Student: The target is an anti-sigma factor antagonist from Chloroflexota: MKIQVSELEHGIRLIVLNGKLDSGGVYAVEMDFLHHCAGERRNILVDMSNVSYVSSIGVPMLVNAARIVTGKGAKMALLNPQKNVMDVLEMVGVTGIIPVYFDLTAARRAF

The starting minibinder is: MKKKSKALIIFYEAVVEYLRFNRDRVKEYREENGEEDDEDDEELEKLLNMSDDEIRRMIKKIMDNSDDPEEFWDGYLKYLDLLYDYLERR

Folding the sequences together gives this model.
Amino acid sequence: MKIQVSELEHGIRLIVLNGKLDSGGVYAVEMDFLHHCAGERRNILVDMSNVSYVSSIGVPMLVNAARIVTGKGAKMALLNPQKNVMDVLEMVGVTGIIPVYFDLTAARRAF
Amino acid sequence: MKKKSKALIIFYEAVVEYLRFNRDRVKEYREENGEEDDEDDEELEKLLNMSDDEIRRMIKKIMDNSDDPEEFWDGYLKYLDLLYDYLERR
Repeated sequence: MKIQVSELEHGIRLIVLNGKLDSGGVYAVEMDFLHHCAGERRNILVDMSNVSYVSSIGVPMLVNAARIVTGKGAKMALLNPQKNVMDVLEMVGVTGIIPVYFDLTAARRAF
Repeated sequence: MKKKSKALIIFYEAVVEYLRFNRDRVKEYREENGEEDDEDDEELEKLLNMSDDEIRRMIKKIMDNSDDPEEFWDGYLKYLDLLYDYLERR
């Protein structure tokens, strides 16, 4: 699991996750991921287009990050989860907590 | 296990594991830095002293008492907040 962070227009932080969010992937990336969510109040967009798998432990990591971001008065959204990942997120009710978009323009307008 | 949402039952083990993982992370940090129990933070100290089985039972109770997935996540995240607030301050 790899993480890349960049800044988009209008103060949106783009976090790109690449690989598998299994037990090993979560352990490798979680602290960096949460660090980028926790700092200053900042809108967070998580690009999941290159996340091929989310294990059950990856779900609470995403929910934890969303709670941190909204606790600071900002917003967090997911972008382009693959179908298998989207199925997992819907199954556990996370899509009711974290908005999901499949179009970058739509995601930007939601912030 | 009674159920409000079958999806959460399927993910029960991993939700338990994630909380245990972060509890152990806090315990490791305190041991490495020679920190002692903080009597003023009763809820954190209670969580840090829970056994693996106590954590499982606590999460099951939250799940059984929740009407929907959002209510479960709210109850669960309360405990993650204790752990993460501690780590963030360090």

Tutor: All structures and outcomes here are computed predictions, untested by experiment.

Student: Is Ala14Leu in the binder an upgrade?

Tutor: No, a predicted downgrade. Ala14, in the binder's first helix, rests against target Ser56. Branched leucine may fit poorly there, but the mutant cannot be placed reliably enough to tell.

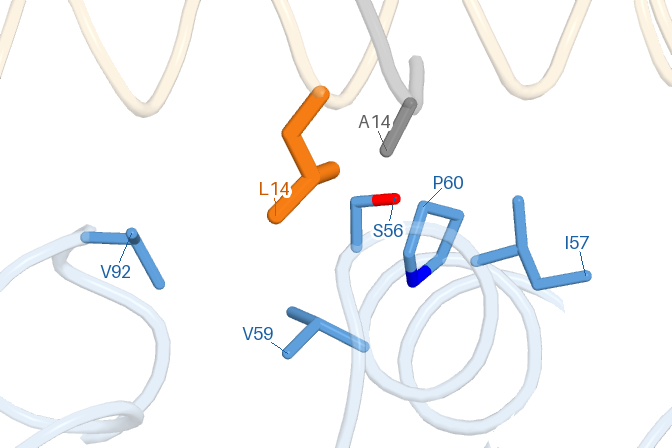
Ala14Leu, with the old side chain gray, the new one orange, and target residues including Ser56 and Pro60 blue. In every panel, a dashed line is a polar contact in that particular model; the description keeps to bonds found in a majority of the models.

Student: Does the Ile10Leu, Pro69Leu, Glu88Met mutant hold the target more tightly?

Tutor: Seemingly not; its predicted grip stays similar, so the baseline stands. Leu10 meets target Met91 more fully. In the fourth helix, position 69 moves from target Gly93 to Ile97, and position 88 trades a salt bridge with target Lys72 for contact with His35. The binder shifts and its Ala7 loses contact, so gains and losses may cancel.

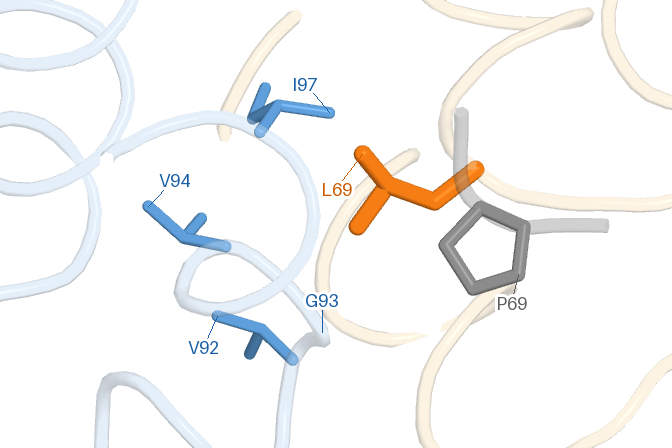
Pro69Leu beside target Gly93 and Ile97.

Student: True or false: Phe21Leu would outperform the baseline.

Tutor: False, the two are predicted to tie, and Phe21 stays. Its ring lies against target Tyr27, but the mutant's placement is uncertain, leaving the tie unexplained.

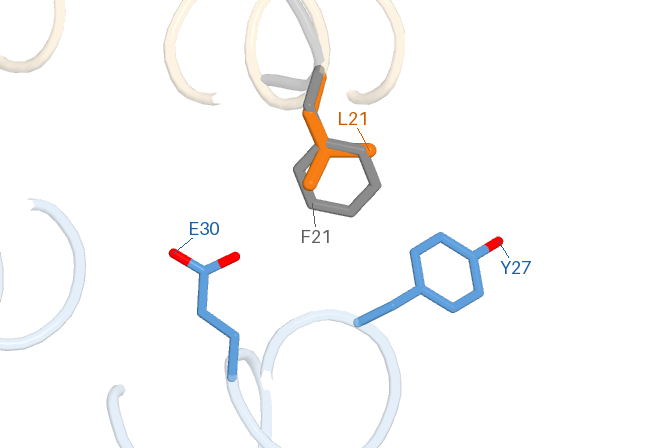
Phe21Leu with target Tyr27 and Glu30.

Student: Is Phe11Trp with Tyr18Val and Glu88Phe an upgrade?

Tutor: No, a computed downgrade, with no dependable bound structure. In the baseline, Phe11 touches target Ser56, Val59, Val88 and Val92, while Tyr18 hydrogen-bonds to target Glu30 and covers Ile57, Pro60 and Met61. Valine cannot make that bond, nor phenylalanine Glu88's salt bridge, but any of the three could be responsible.

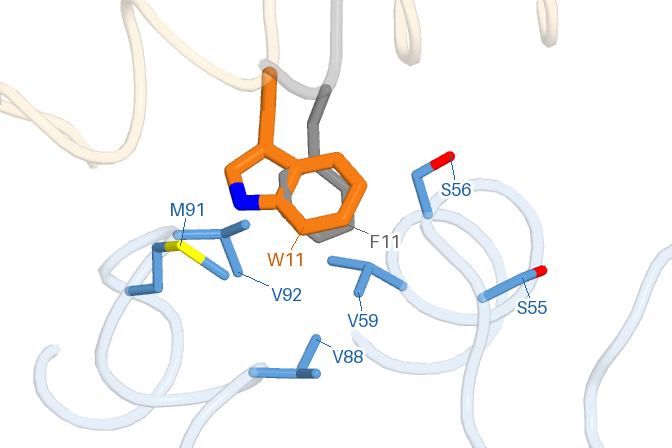
Phe11Trp among target Ser56, Val59, Val88 and Val92.

Student: Does the Ile10Leu, Ala14Met mutant hold on more tightly?

Tutor: Seemingly yes, by a large predicted margin, and it becomes the baseline. Where alanine reaches only target Ser56, Met14 also reaches Val59, Pro60 and Val92. Leu10 settles against target Met91, and the binder shifts, bringing its Phe11 onto target Pro60 and Val63. Flexible, unbranched methionine may fit this nonpolar patch better than leucine at 14, though neither substitution is tested alone.

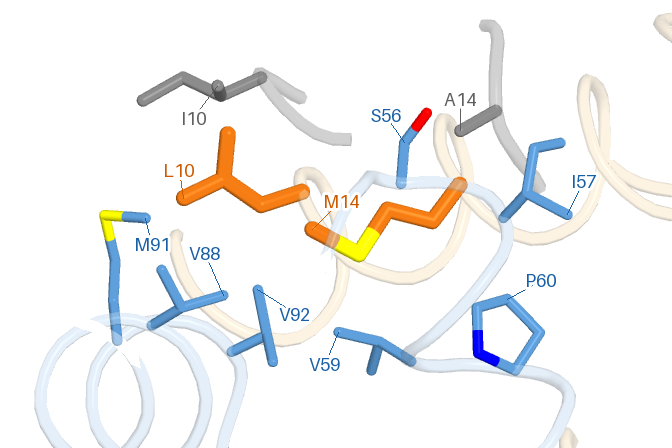
Ala14Met and Ile10Leu with target Ser56, Val59, Pro60, Met91 and Val92.

Student: True or false: Arg25Ala with Leu77Phe would outperform this baseline.

Tutor: False, it is expected to underperform. Arg25 forms a salt bridge with target Glu30 and hydrogen-bonds to the backbone of target Tyr27; alanine does neither. Phe77 keeps leucine's contacts with target Asn64 and Arg67, while binder Phe11 loses target Val59 and Pro60. Losing the arginine is a plausible cause, but not an isolated one.

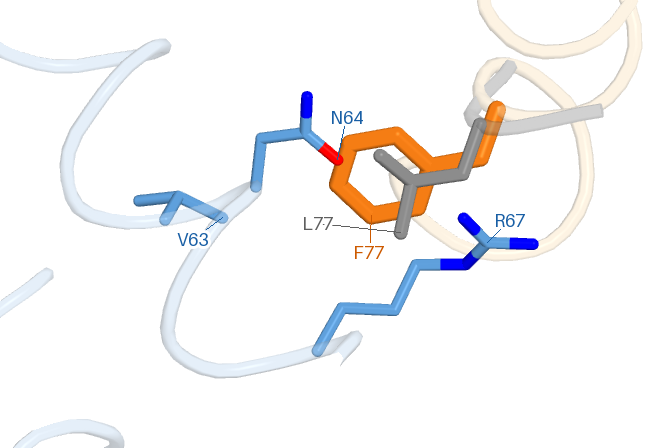
Leu77Phe near target Val63, Asn64 and Arg67.

Student: Is Phe11Tyr with Leu77Asn and Glu88Arg an upgrade?

Tutor: Yes, a predicted upgrade, and all three carry forward. Tyr11 keeps the ring contacts with target Val59, Pro60 and Val63. Asn77 only grazes leucine's former partners, and Arg88 brushes target Met31, where glutamate has no lasting contact. Binder Trp73 gains target Arg67, but binder Tyr84 loses its hydrogen bonds to target Glu30 and Asn64, so the contacts don't readily explain the gain.

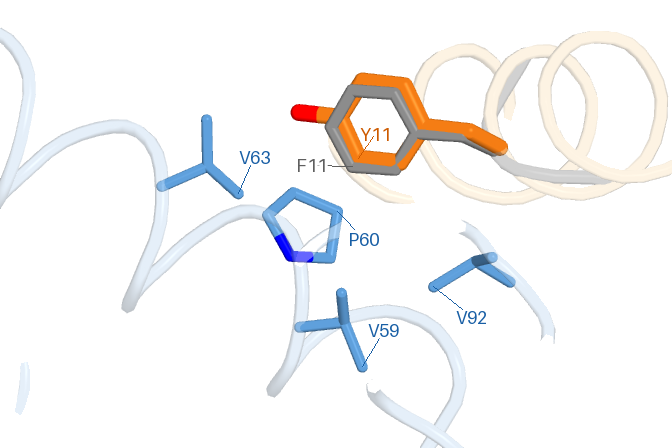
Phe11Tyr with target Val59, Pro60 and Val63.

Student: Does the Arg88Ile mutant grip more tightly?

Tutor: Seemingly not; its modelled grip loosens. Either side chain only skims target Met31, but binder Tyr84 loses its contact with that methionine. Isoleucine, branched close to the backbone, may suit this helix end poorly.

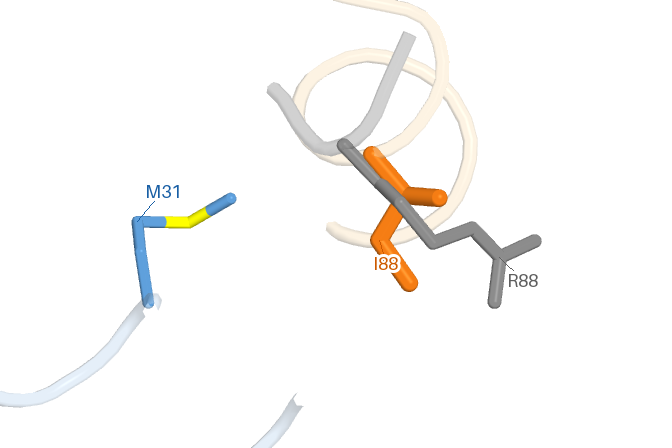
Arg88Ile beside target Met31.

Student: True or false: Arg88Glu would beat the baseline.

Tutor: False, the prediction is a tie, so Arg88 remains. Glutamate lightly touches target Met31 and His35, and the charge reversal suggests that this peripheral position needs no particular charge.

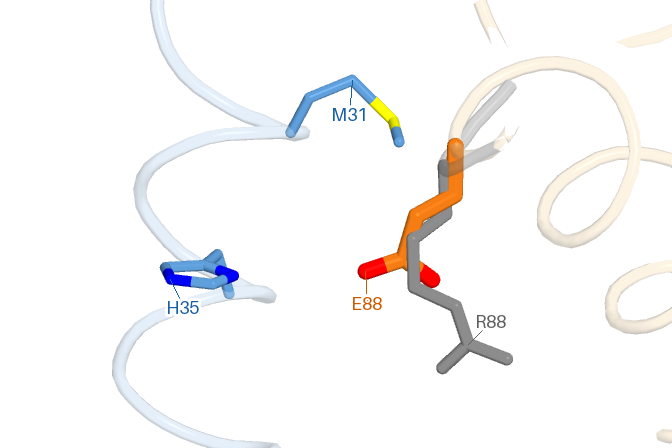
Arg88Glu with target Met31 and His35.

Student: Is Asp81Asn with Tyr84Leu an upgrade?

Tutor: Yes, a computed upgrade, and the new baseline. Position 81 has no steady partner either way. Tyr84 leans on target Met31 and Leu34, whereas Leu84 merely skims that area. Elsewhere, binder Leu10, Phe21 and Leu80 gain target Val92, Ser23 and Asn64, respectively. Perhaps less bulk lets the helices settle, but the credit belongs to the pair.

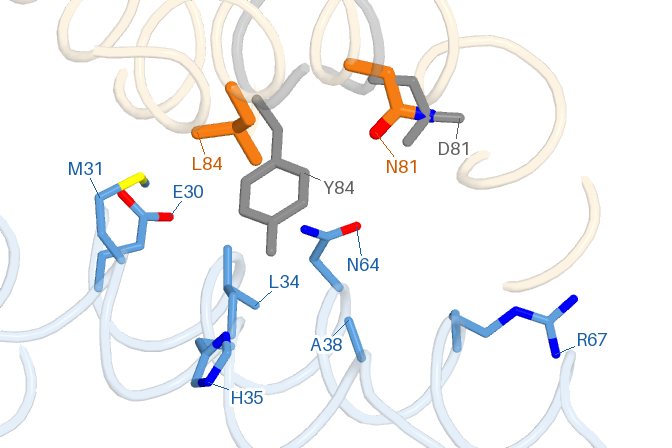
Tyr84Leu and Asp81Asn near target Met31, Leu34, Asn64 and Arg67.

Student: Does the Ala7Trp, Tyr11Trp, Glu70Gln mutant hold on more tightly?

Tutor: Seemingly not; its predicted grip loosens greatly. Trp7 adds a hydrogen bond to the backbone of target Val92, and Gln70 adds one to target Arg67. However, Trp11 trades target Pro60 for Val94, and binder Leu80 loses target Asn64. The large rings may disturb the fit more than the new bonds help it.

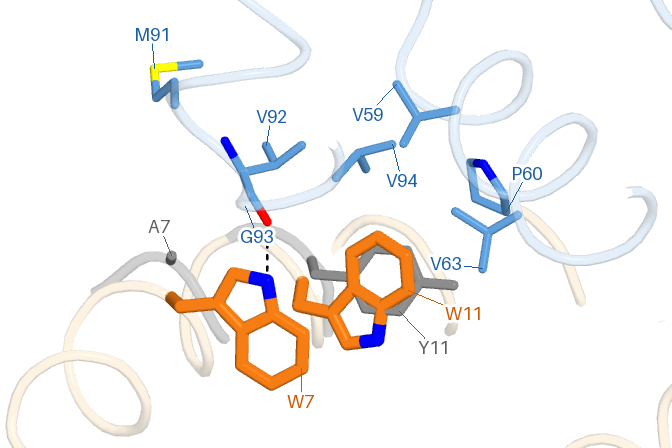
Tyr11Trp and Ala7Trp with target Pro60, Val63, Val92 and Val94.

Student: True or false: Leu87Met would outperform the baseline.

Tutor: False, they are expected to tie, and Leu87 stays. Methionine firms up a faint contact with target Met31, which binder Arg25 now also reaches. Extra contact at this edge apparently adds little.

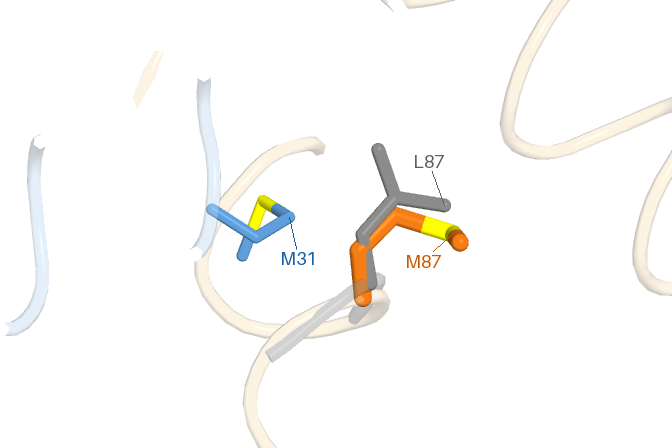
Leu87Met beside target Met31.

Student: Is Tyr18Phe with Arg25Pro and Asp74Ser an upgrade?

Tutor: No, a steep predicted downgrade, with no trustworthy placement. It removes the hydroxyl and the positive charge that engage target Glu30, plus Asp74's salt bridge to target Arg67. Proline may also disrupt the first helix.

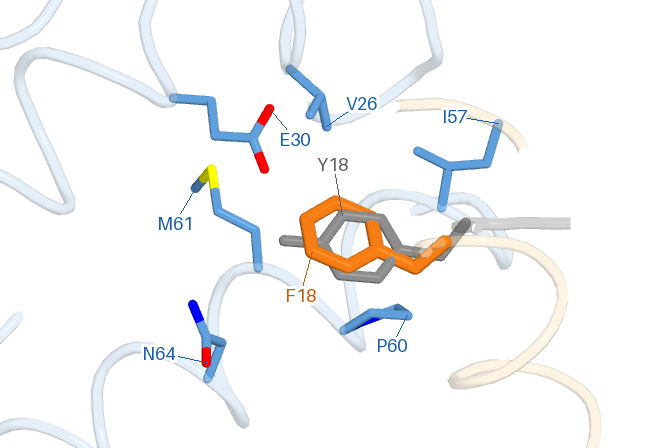
Tyr18Phe with target Glu30, Ile57, Pro60 and Met61.

Student: Does the Tyr18Arg, Phe21Ile, Asp74Ala mutant grip more tightly?

Tutor: Seemingly not; its computed grip is far looser, and its contacts are uncertain. It gives up Tyr18's ring, Asp74's salt bridge, and the Phe21 ring that spans target Ser23, Val26, Tyr27 and Ile57. Arginine could in principle pair with target Glu30, but probably suits the neighbouring nonpolar surface poorly.

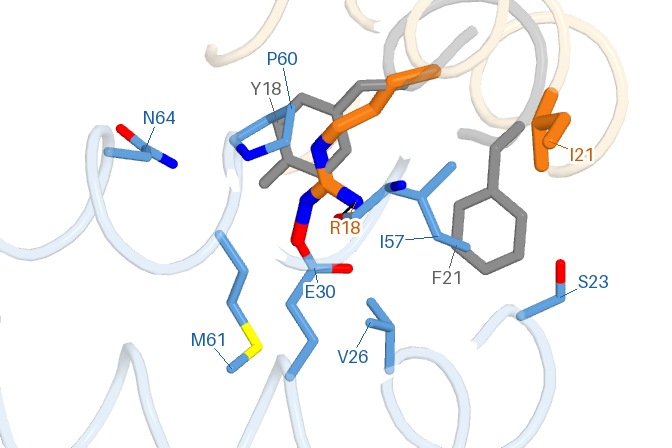
Tyr18Arg and Phe21Ile among target Ser23, Val26, Glu30 and Ile57.

Student: True or false: Tyr11Thr with Tyr18Arg and Asp74Leu would beat the baseline.

Tutor: False, it is predicted to fall far short, again without a reliable bound structure. Threonine is probably too short to replace Tyr11 across target Val59, Pro60 and Val63. This mutant and the previous two all replace both Tyr18 and Asp74, so their contributions cannot be separated.

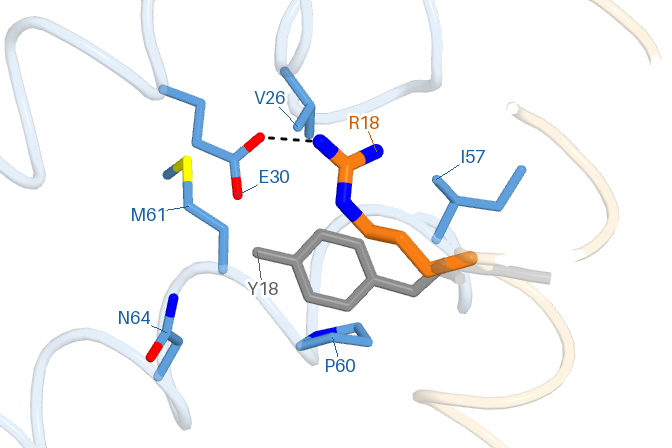
Tyr18Arg near target Glu30, Ile57, Pro60 and Met61.

Student: Is Pro69Leu alone an upgrade?

Tutor: Yes, a predicted upgrade, and it joins the baseline. Proline has no steady contact by now, whereas leucine reaches target Val94 and Ile97, and binder Glu70 also gains target Ile97. Covering this nonpolar patch probably helps. The earlier tie involving Leu69 comes with other substitutions and a different baseline, which may mask its benefit.

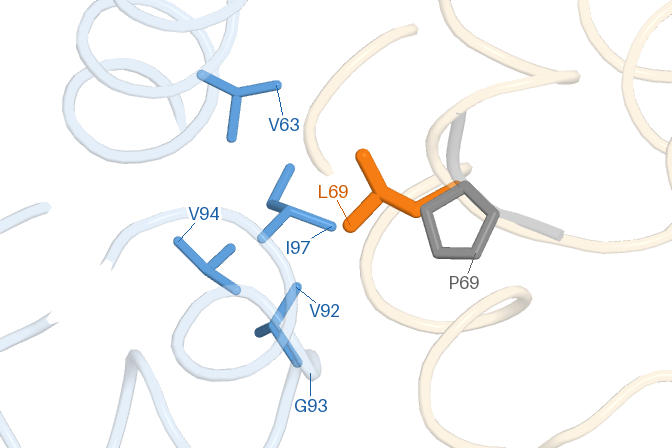
Pro69Leu with target Val94 and Ile97.

Student: Does the Val15Ala, Glu17Gln, Glu54Asp mutant hold on more tightly?

Tutor: Seemingly not; its modelled grip loosens. Gln17 loses glutamate's hydrogen bond to target Ser56, and binder Trp73 trades its bond to target Asn64 for simple packing. Position 15 grazes target Pro60 either way, and position 54, in the third helix, has no steady partner. The lost bonds may explain the decline.

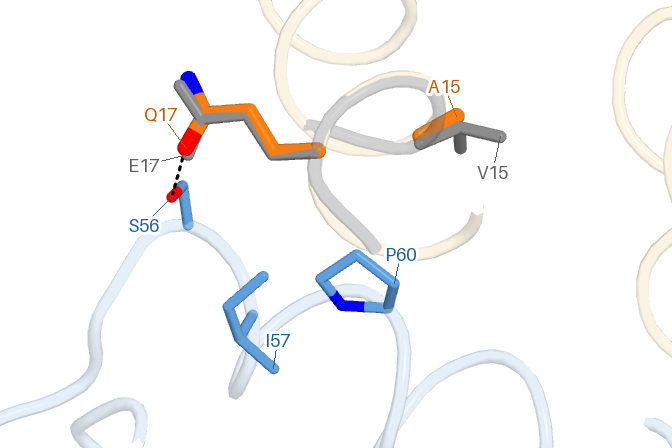
Glu17Gln and Val15Ala with target Ser56, Ile57 and Pro60.

Student: Which design is best overall?

Tutor: The one combining Ile10Leu, Phe11Tyr, Ala14Met, Pro69Leu, Leu77Asn, Asp81Asn, Tyr84Leu and Glu88Arg, predicted to bind far better than the start: MKKKSKALILYYEMVVEYLRFNRDRVKEYREENGEEDDEDDEELEKLLNMSDDEIRRMIKKIMDNSDDLEEFWDGYNKYLNLLLDYLRRR

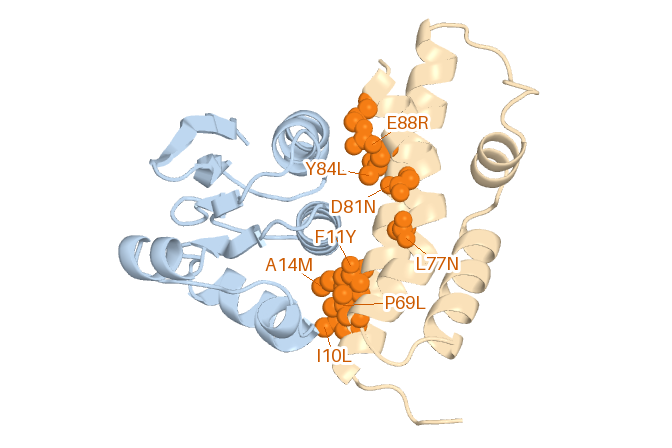
The final complex, with the target pale blue, the binder pale orange and the changed side chains as orange spheres.

Student: What does this target want from a binder?

Tutor: The predictions favor a first helix that covers the target's nonpolar surface around Val59, Pro60 and Val92, using leucine at 10, tyrosine at 11 and flexible methionine at 14. Binder Phe21 extends that cover, although leucine ties in the starting design, and Leu69 adds target Val94 and Ile97.

They also favor keeping the binder's polar partners: Tyr18 and Arg25 for target Glu30, Glu17 for target Ser56, Trp73 for target Asn64, and Glu70 and Asp74 for target Arg67. That advice rests on contacts and combined substitutions. At the edge, Leu84 with Asn81 is preferred, and either arginine or glutamate serves at 88.

The predictions disfavor leucine at 14, isoleucine at 88, and combinations that put tryptophan at 7 and 11 or strip away those polar partners.